# Nanobody variants against a Eubacteriales cupin domain-containing protein

The target is a cupin domain-containing protein from Eubacteriales.

Target sequence: MSYFARMNPAVYTEPHGSVNYPIFTAENAPVSGVSASAAVYLNDEYPVPGVHEDNEGFYVYAGKGMAKVGDEETAISEGCCFYAPAGVKHQIKKDKDCGELKIFLFHF

Starting nanobody, numbered sequentially along the chain: EVQLVESGGGLVQAGESLRLSCAASGSPISKYDPGWYRQPPGKQREGVAAIYYGDYIDYAESVKGRFAISKANAKNTVYLQMNSLRPEDTAVYYCKVDRRGAQYWGQGTQVTVSS

Here is the predicted structure of the unmutated complex.
Amino acid sequence: MSYFARMNPAVYTEPHGSVNYPIFTAENAPVSGVSASAAVYLNDEYPVPGVHEDNEGFYVYAGKGMAKVGDEETAISEGCCFYAPAGVKHQIKKDKDCGELKIFLFHF
Amino acid sequence: EVQLVESGGGLVQAGESLRLSCAASGSPISKYDPGWYRQPPGKQREGVAAIYYGDYIDYAESVKGRFAISKANAKNTVYLQMNSLRPEDTAVYYCKVDRRGAQYWGQGTQVTVSS
Repeated sequence: MSYFARMNPAVYTEPHGSVNYPIFTAENAPVSGVSASAAVYLNDEYPVPGVHEDNEGFYVYAGKGMAKVGDEETAISEGCCFYAPAGVKHQIKKDKDCGELKIFLFHF
Repeated sequence: EVQLVESGGGLVQAGESLRLSCAASGSPISKYDPGWYRQPPGKQREGVAAIYYGDYIDYAESVKGRFAISKANAKNTVYLQMNSLRPEDTAVYYCKVDRRGAQYWGQGTQVTVSS
């Protein structure tokens, strides 16, 4: 087990079309109950809401889009950081004129 | 640690139906968000259907209206009903469960749809 890992090149696509590149999963994470991934959003319409028993944090490292978290909705772009606390619905989409929206996400 | 075993794959003709099963062991399926993913020949693994916390269901556009994901907590099993199968649905189908970002995958079951 290492404290370091790299983004896996293109492991799988979610049903709504985003691409998930795992970094830390249950297999390699040095701490139980955490994970980290890079996600590339290709959808320009909101999918069904995500919601989880844990907290999820998001950091936009490239591209532009919109995020809806609970009742709050705002434009997101590089440098934007936000959280979906446990039980809070969230949805993310890219802007139509943006090719990809790239987000580092982590569960805790 | 949860272990997943998929079954129900096989060779079918276009237009036919199959039902895939994913039997979980080692932990109750009710604690996880289950999903079905597929890997077509020579392509990246793609999401087909997922059940999120609160029973929100997400389907790939290409399967909406034809496929249905469900779970039976009492049987510790996740299902994928696949109707109106097309040759493009040919893939290895994987079950995944997710909890707190921890992901567990089955070994897959082959589905082949001939014209």

All structures and binding outcomes here are predictions from modelling, not measurements.

## D58Y and A102I

This pair is predicted to be tolerated, with no net change, so the starting design remains the template. In CDR2, Asp58 hydrogen bonds to target His16 and rests against Pro15 and Val48. Tyrosine trades those bonds for broader packing that reaches target Pro47. In CDR3, Ile102 extends alanine's contact with target Ala26 to Thr25 and Ser35. The added packing may offset the lost bonds.

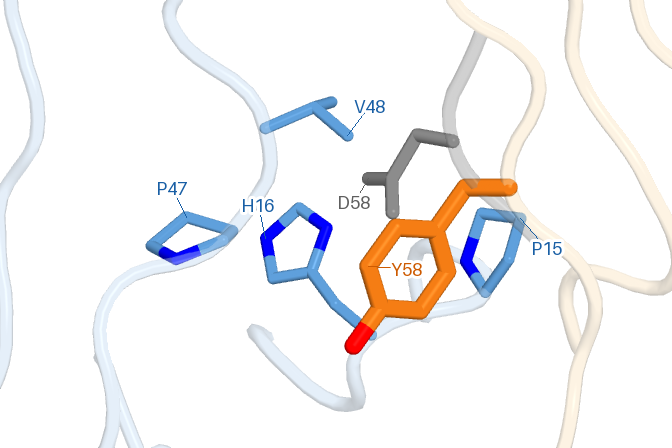
D58Y beside target Pro15, His16, Pro47 and Val48, with the old side chain gray, the new one orange and target residues blue. Only one of the repeated predictions is pictured each time, with dashes for its possible hydrogen bonds; the description keeps to bonds found in a majority of the models.

## A50M and D58F

The variant underperforms badly in silico and yields no reliable binding pose. The template's Ala50, in CDR2, only grazes target Pro15, so methionine may not have room there. Phenylalanine also cannot make Asp58's hydrogen bonds to target His16.

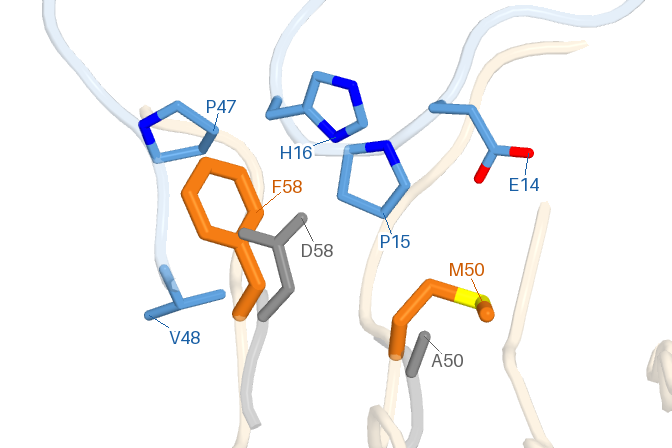
D58F and A50M near target Glu14, Pro15, His16 and Val48.

## Y56E and D58S

These replacements are expected to reduce affinity. Tyr56 in CDR2 lies against target Pro49, Val51 and Lys89, and hydrogen bonds to the lysine. Glutamate forms a salt bridge with it but otherwise packs only on target Val48, while Ser58 loses the bonds to target His16. The new charge pair apparently cannot cover these losses.

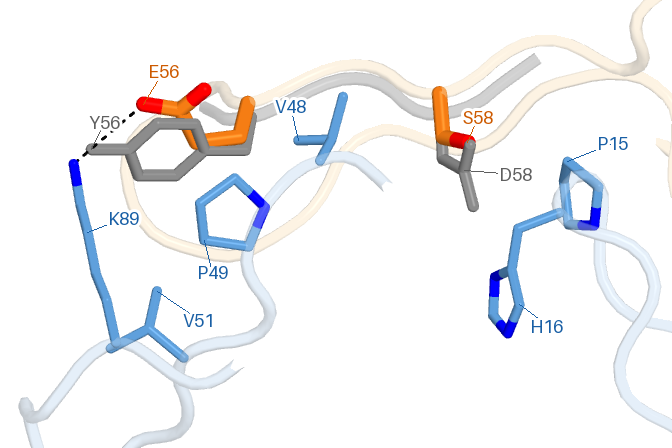
Y56E and D58S with target His16, Val48, Pro49, Val51 and Lys89.

## Y59F and D98S

This variant outperforms the template in silico and takes its place. Position 59 in CDR2 only brushes target Pro15 with either ring, and position 98 in CDR3 has no lasting target contact before or after. The contacts do not explain the gain.

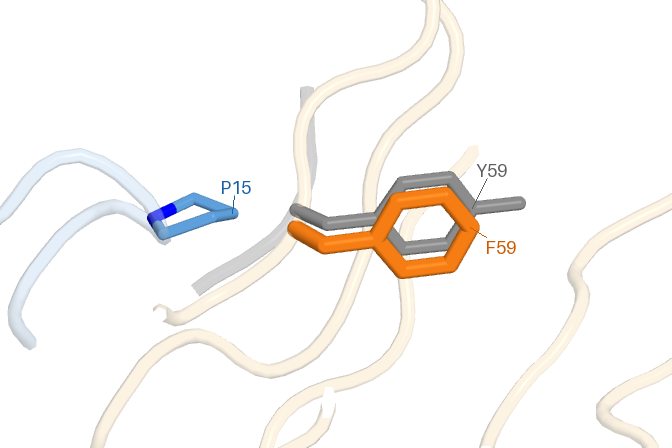
Y59F next to target Pro15.

## Y53F and D58V

Together these are predicted to be very damaging. In CDR2, Phe53 keeps tyrosine's packing on target Val51 and His52 and adds Glu53. Val58 loses aspartate's hydrogen bond to target His16 and its contact with Val48. Position 58 looks the likelier culprit, though neither replacement is tested alone.

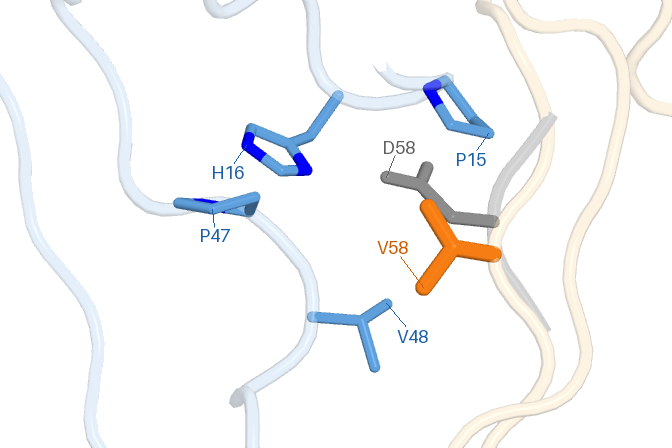
D58V among target Pro15, His16, Pro47 and Val48.

## A50L and I57K

Affinity is expected to fall sharply, and the model finds no dependable pose. Both original CDR2 residues sit at the fringe of the interface, Ala50 by target Pro15 and Ile57 by target Val48. A second bulky residue at 50 again suggests crowding, but the new charge at 57 could also be responsible.

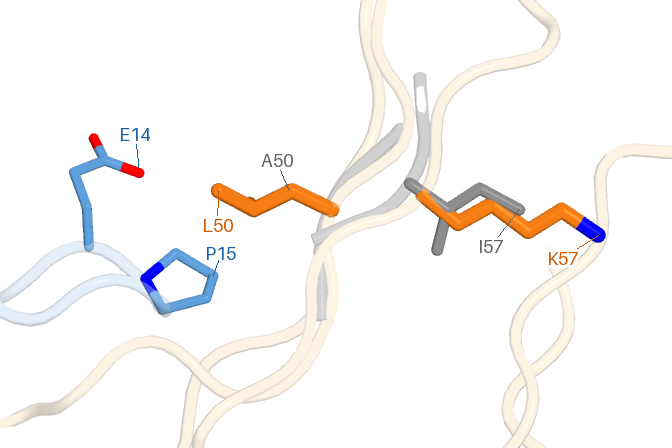
A50L and I57K, overlaid on the template's pose, near target Glu14 and Pro15.

## Y53W and G101L

This combination underperforms by a wide margin in silico, with no trustworthy pose. In the template, Tyr53 packs against target Val51 and His52, and the backbone of Gly101 in CDR3 hydrogen bonds to target Asp54. Both replacements add bulk, and leucine also restricts backbone flexibility, so either might spoil the fit.

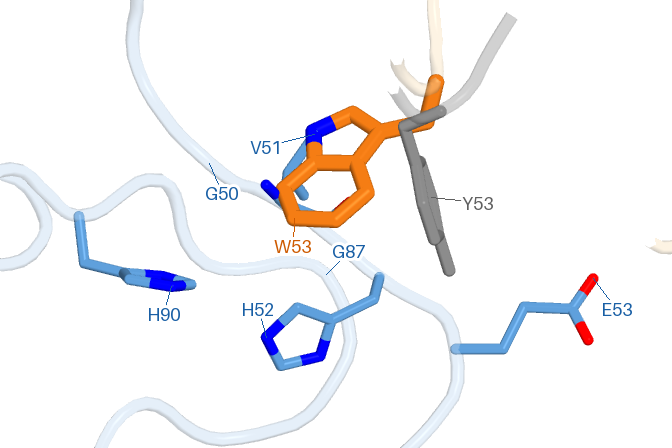
Y53W, overlaid on the template's pose, beside target Val51, His52 and Glu53.

## I57K and R100A

The pair is predicted to be severely damaging and leaves the pose uncertain. Arg100 in CDR3 normally rests against target Asp54, so alanine removes a long, positive side chain from an acidic patch. Lys57 also appears in an earlier steep decline, so it may share the blame.

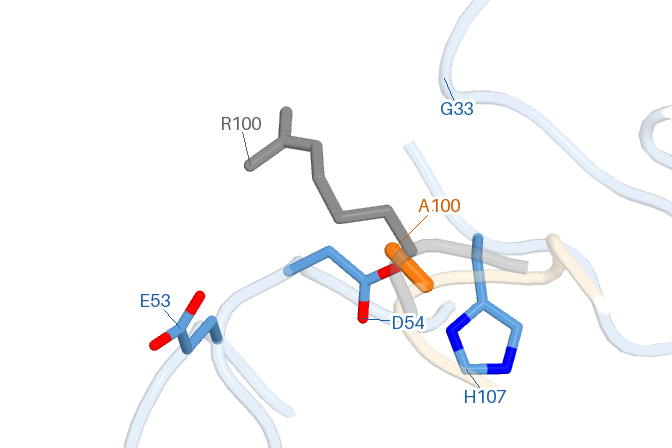
R100A, overlaid on the template's pose, near target Glu53 and Asp54.

## D58V and R100G

A large drop in affinity is expected, again without a reliable pose. Valine cannot supply Asp58's hydrogen bond to target His16, and glycine removes the arginine lying against target Asp54. Weakening two separate polar patches at once may be too much.

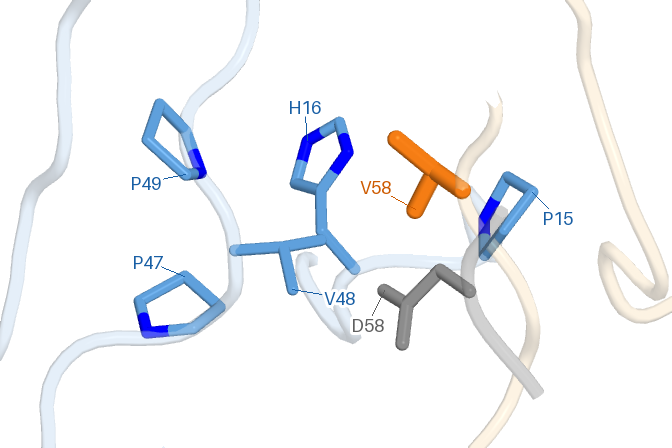
D58V near target Pro15, His16 and Val48.

## Y52N and Y53H

These neighbouring CDR2 replacements are expected to enhance affinity, and the variant becomes the template. Tyr52 packs on target Val48, whereas Asn52 hydrogen bonds to the backbone of target Pro49. His53 retains contact with target Val51 and His52 and adds Glu53. Binder Tyr56 now also reaches target Val48. Smaller polar residues seem to suit this loop, though the two contributions cannot be separated.

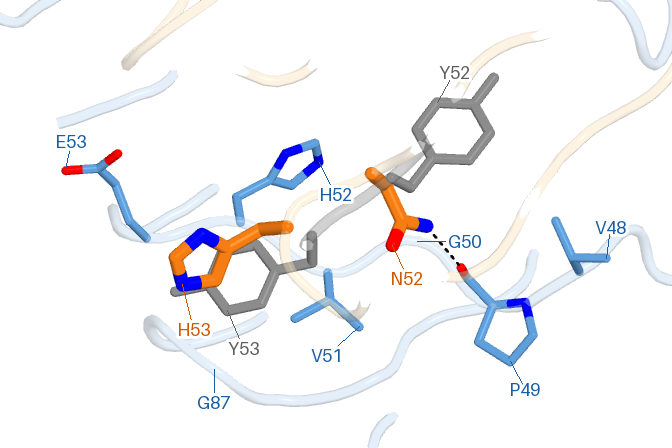
Y52N and Y53H along the target loop from Val48 to Glu53.

## H53Q and Y56E

This variant underperforms in silico. Gln53 loses histidine's contact with target Glu53. Glu56 again forms a salt bridge with target Lys89 but gives up packing on Pro49 and Val51. A broad ring probably covers these nonpolar residues better than a carboxylate does.

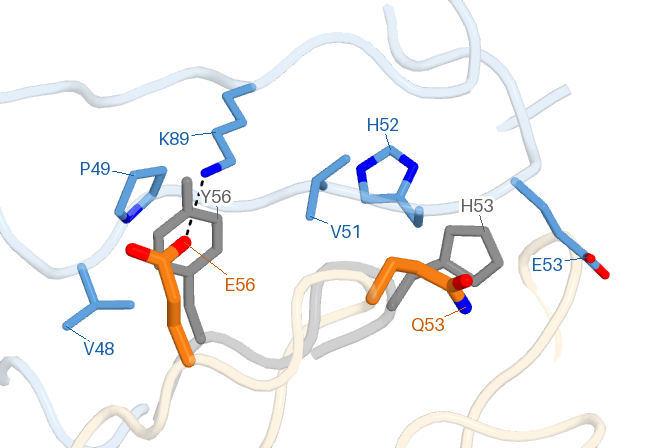
H53Q and Y56E with target Pro49, Val51, His52, Glu53 and Lys89.

## G54I and G101D

The replacements are predicted to be highly damaging, despite adding contacts. Ile54 in CDR2 packs on target Val51, which glycine only skims. Asp101 contacts target Ala26 and Gly33 through Ser35, with hydrogen bonds to the backbone. The contacts do not account for the loss, but replacing two glycines could strain the binder's loops.

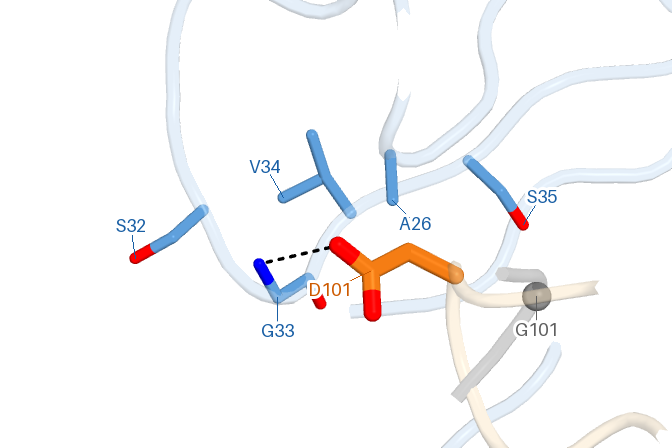
G101D against target Ala26, Gly33, Val34 and Ser35.

## H53Y and D58S

This pair is predicted to be tolerated without any gain, and the template stays. Tyr53 meets the same target residues as histidine: Val51, His52 and Glu53. Ser58 loses the hydrogen bonds to target His16 and makes little contact at all. Those bonds therefore appear dispensable in some settings, which points toward Glu56 as the problem in the earlier Y56E and D58S pair.

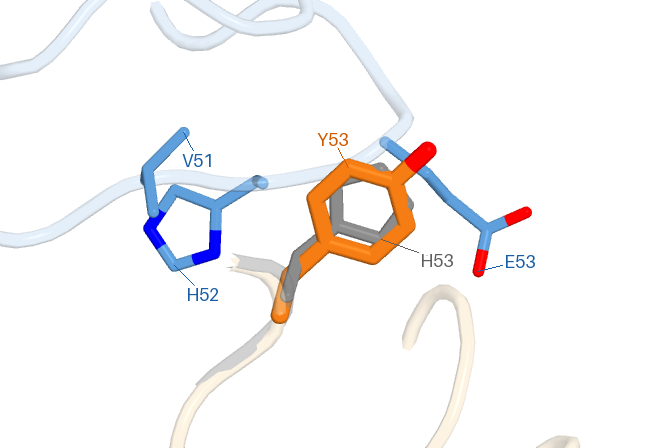
H53Y beside target Val51, His52 and Glu53.

## F59S and G101S

Predicted to be advantageous, these two serines are carried into the template. Ser59, like phenylalanine, scarcely reaches target Pro15. Ser101 packs on target Ala26, where Gly101 has only glancing contacts with other target residues. Binder Lys96 exchanges its salt bridge to target Glu14 for a hydrogen bond to Tyr12. A modest added contact at 101 may help, but the change at 59 could also matter.

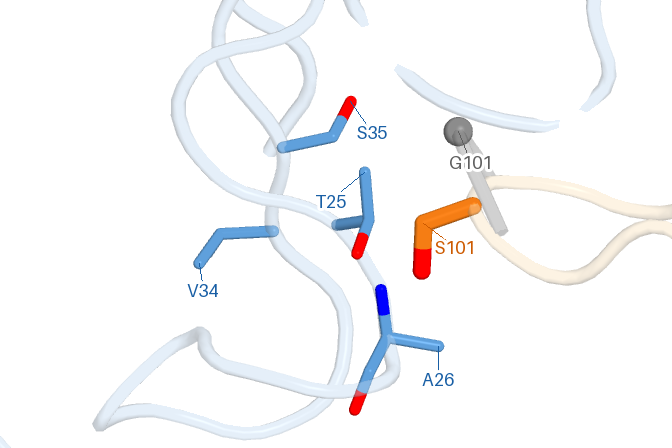
G101S near target Thr25, Ala26, Val34 and Ser35.

## D58W and S101R

Here the variant underperforms heavily in silico. Trp58 removes a negative charge near target Glu14 and packs on Pro47 and Pro49, but loses the His16 hydrogen bonds and the Pro15 contact. Arg101 leaves target Ala26 for Ser35 and His107. Binder Tyr56 also loses its bond to target Lys89, so the added bulk may disturb neighbouring contacts.

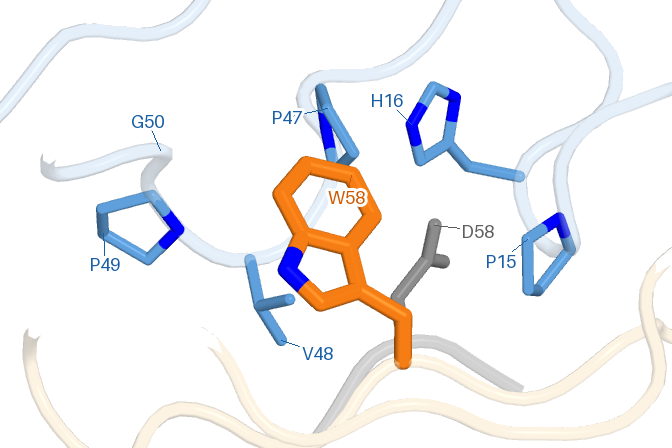
D58W alongside target Pro15, His16 and Pro47 through Gly50.

## Y56G and S59R

This pair is expected to reduce affinity. Glycine gives up Tyr56's packing on target Val48, Pro49, Val51 and Lys89, along with the hydrogen bond to that lysine. Arg59 stays as peripheral to target Pro15 as serine, so the missing ring is the likelier cause.

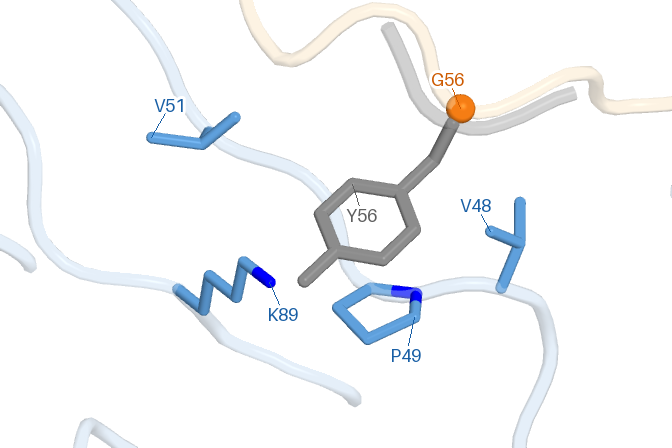
Y56G facing target Val48, Pro49, Val51 and Lys89.

## Y56N and D58N

The two asparagines are predicted to be strongly damaging. Of tyrosine's target partners, Asn56 keeps only Val48. Asn58 hydrogen bonds to the backbone of target Val48 but loses Pro15 and His16. Both positions end up on one target residue, which plausibly leaves CDR2 poorly anchored.

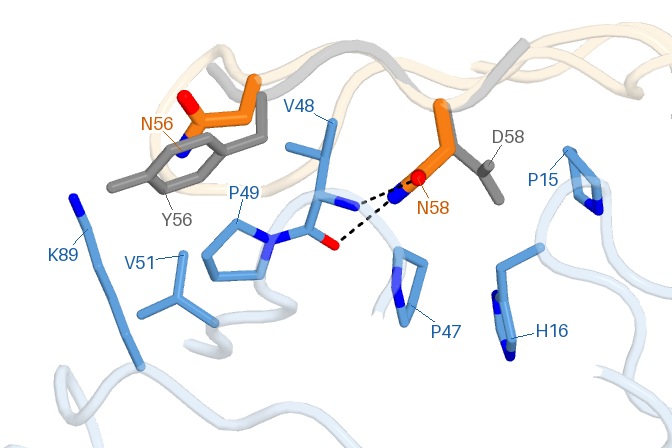
Y56N and D58N with target Pro15, His16, Val48, Pro49, Val51 and Lys89.

## The resulting design

The best design overall is the template carrying Y52N, Y53H, Y59S, D98S and G101S. It far outperforms the starting nanobody in silico, and its interface is modelled with confidence.

Final sequence: EVQLVESGGGLVQAGESLRLSCAASGSPISKYDPGWYRQPPGKQREGVAAINHGDYIDSAESVKGRFAISKANAKNTVYLQMNSLRPEDTAVYYCKVSRRSAQYWGQGTQVTVSS

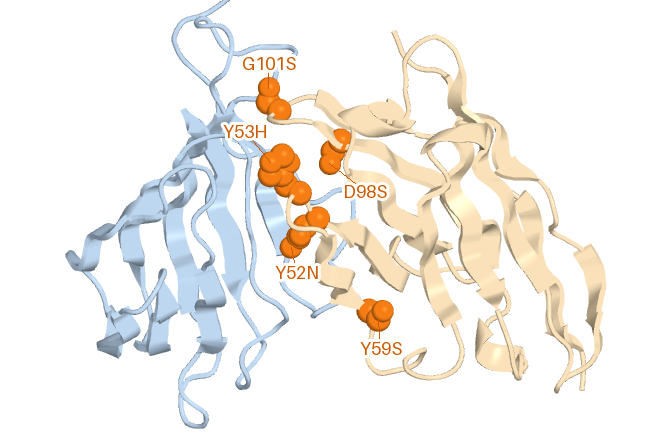
The whole final complex, with the target pale blue, the binder pale orange and side chains that differ from the start as orange spheres.

## What the predictions favor for this target

The predictions favor a binder that engages three regions. Around target Tyr12, binder Tyr37, Arg45, Gln103 and Trp105 provide packing, while the backbone at binder positions 45 and 47 hydrogen bonds to target Thr13. These residues are never varied, so their importance is inferred from contacts alone.

Along target Val48 to Glu53, the clearest preference is for tyrosine at binder position 56, covering nonpolar side chains and bonding to target Lys89. Every variant that replaces it underperforms. Asparagine at 52 with histidine or tyrosine at 53 also suits this loop. At 58, aspartate reaches target His16 and is the safest choice. Tyrosine and serine are each tolerated in one pairing, while valine, phenylalanine, tryptophan and asparagine appear only in much poorer variants.

At target Glu53 and Asp54, the models favor positive charge: binder Arg99 and Arg100 both form salt bridges with Glu53 in the final design. Next to them, position 101 seems to need glycine or serine.

Since all replacements come in pairs, the cautions are tentative: avoid bulk at binder positions 50, 54 and 101, tryptophan at 53, lysine at 57 and removal of Arg100. Extra contacts alone do not ensure better predicted binding.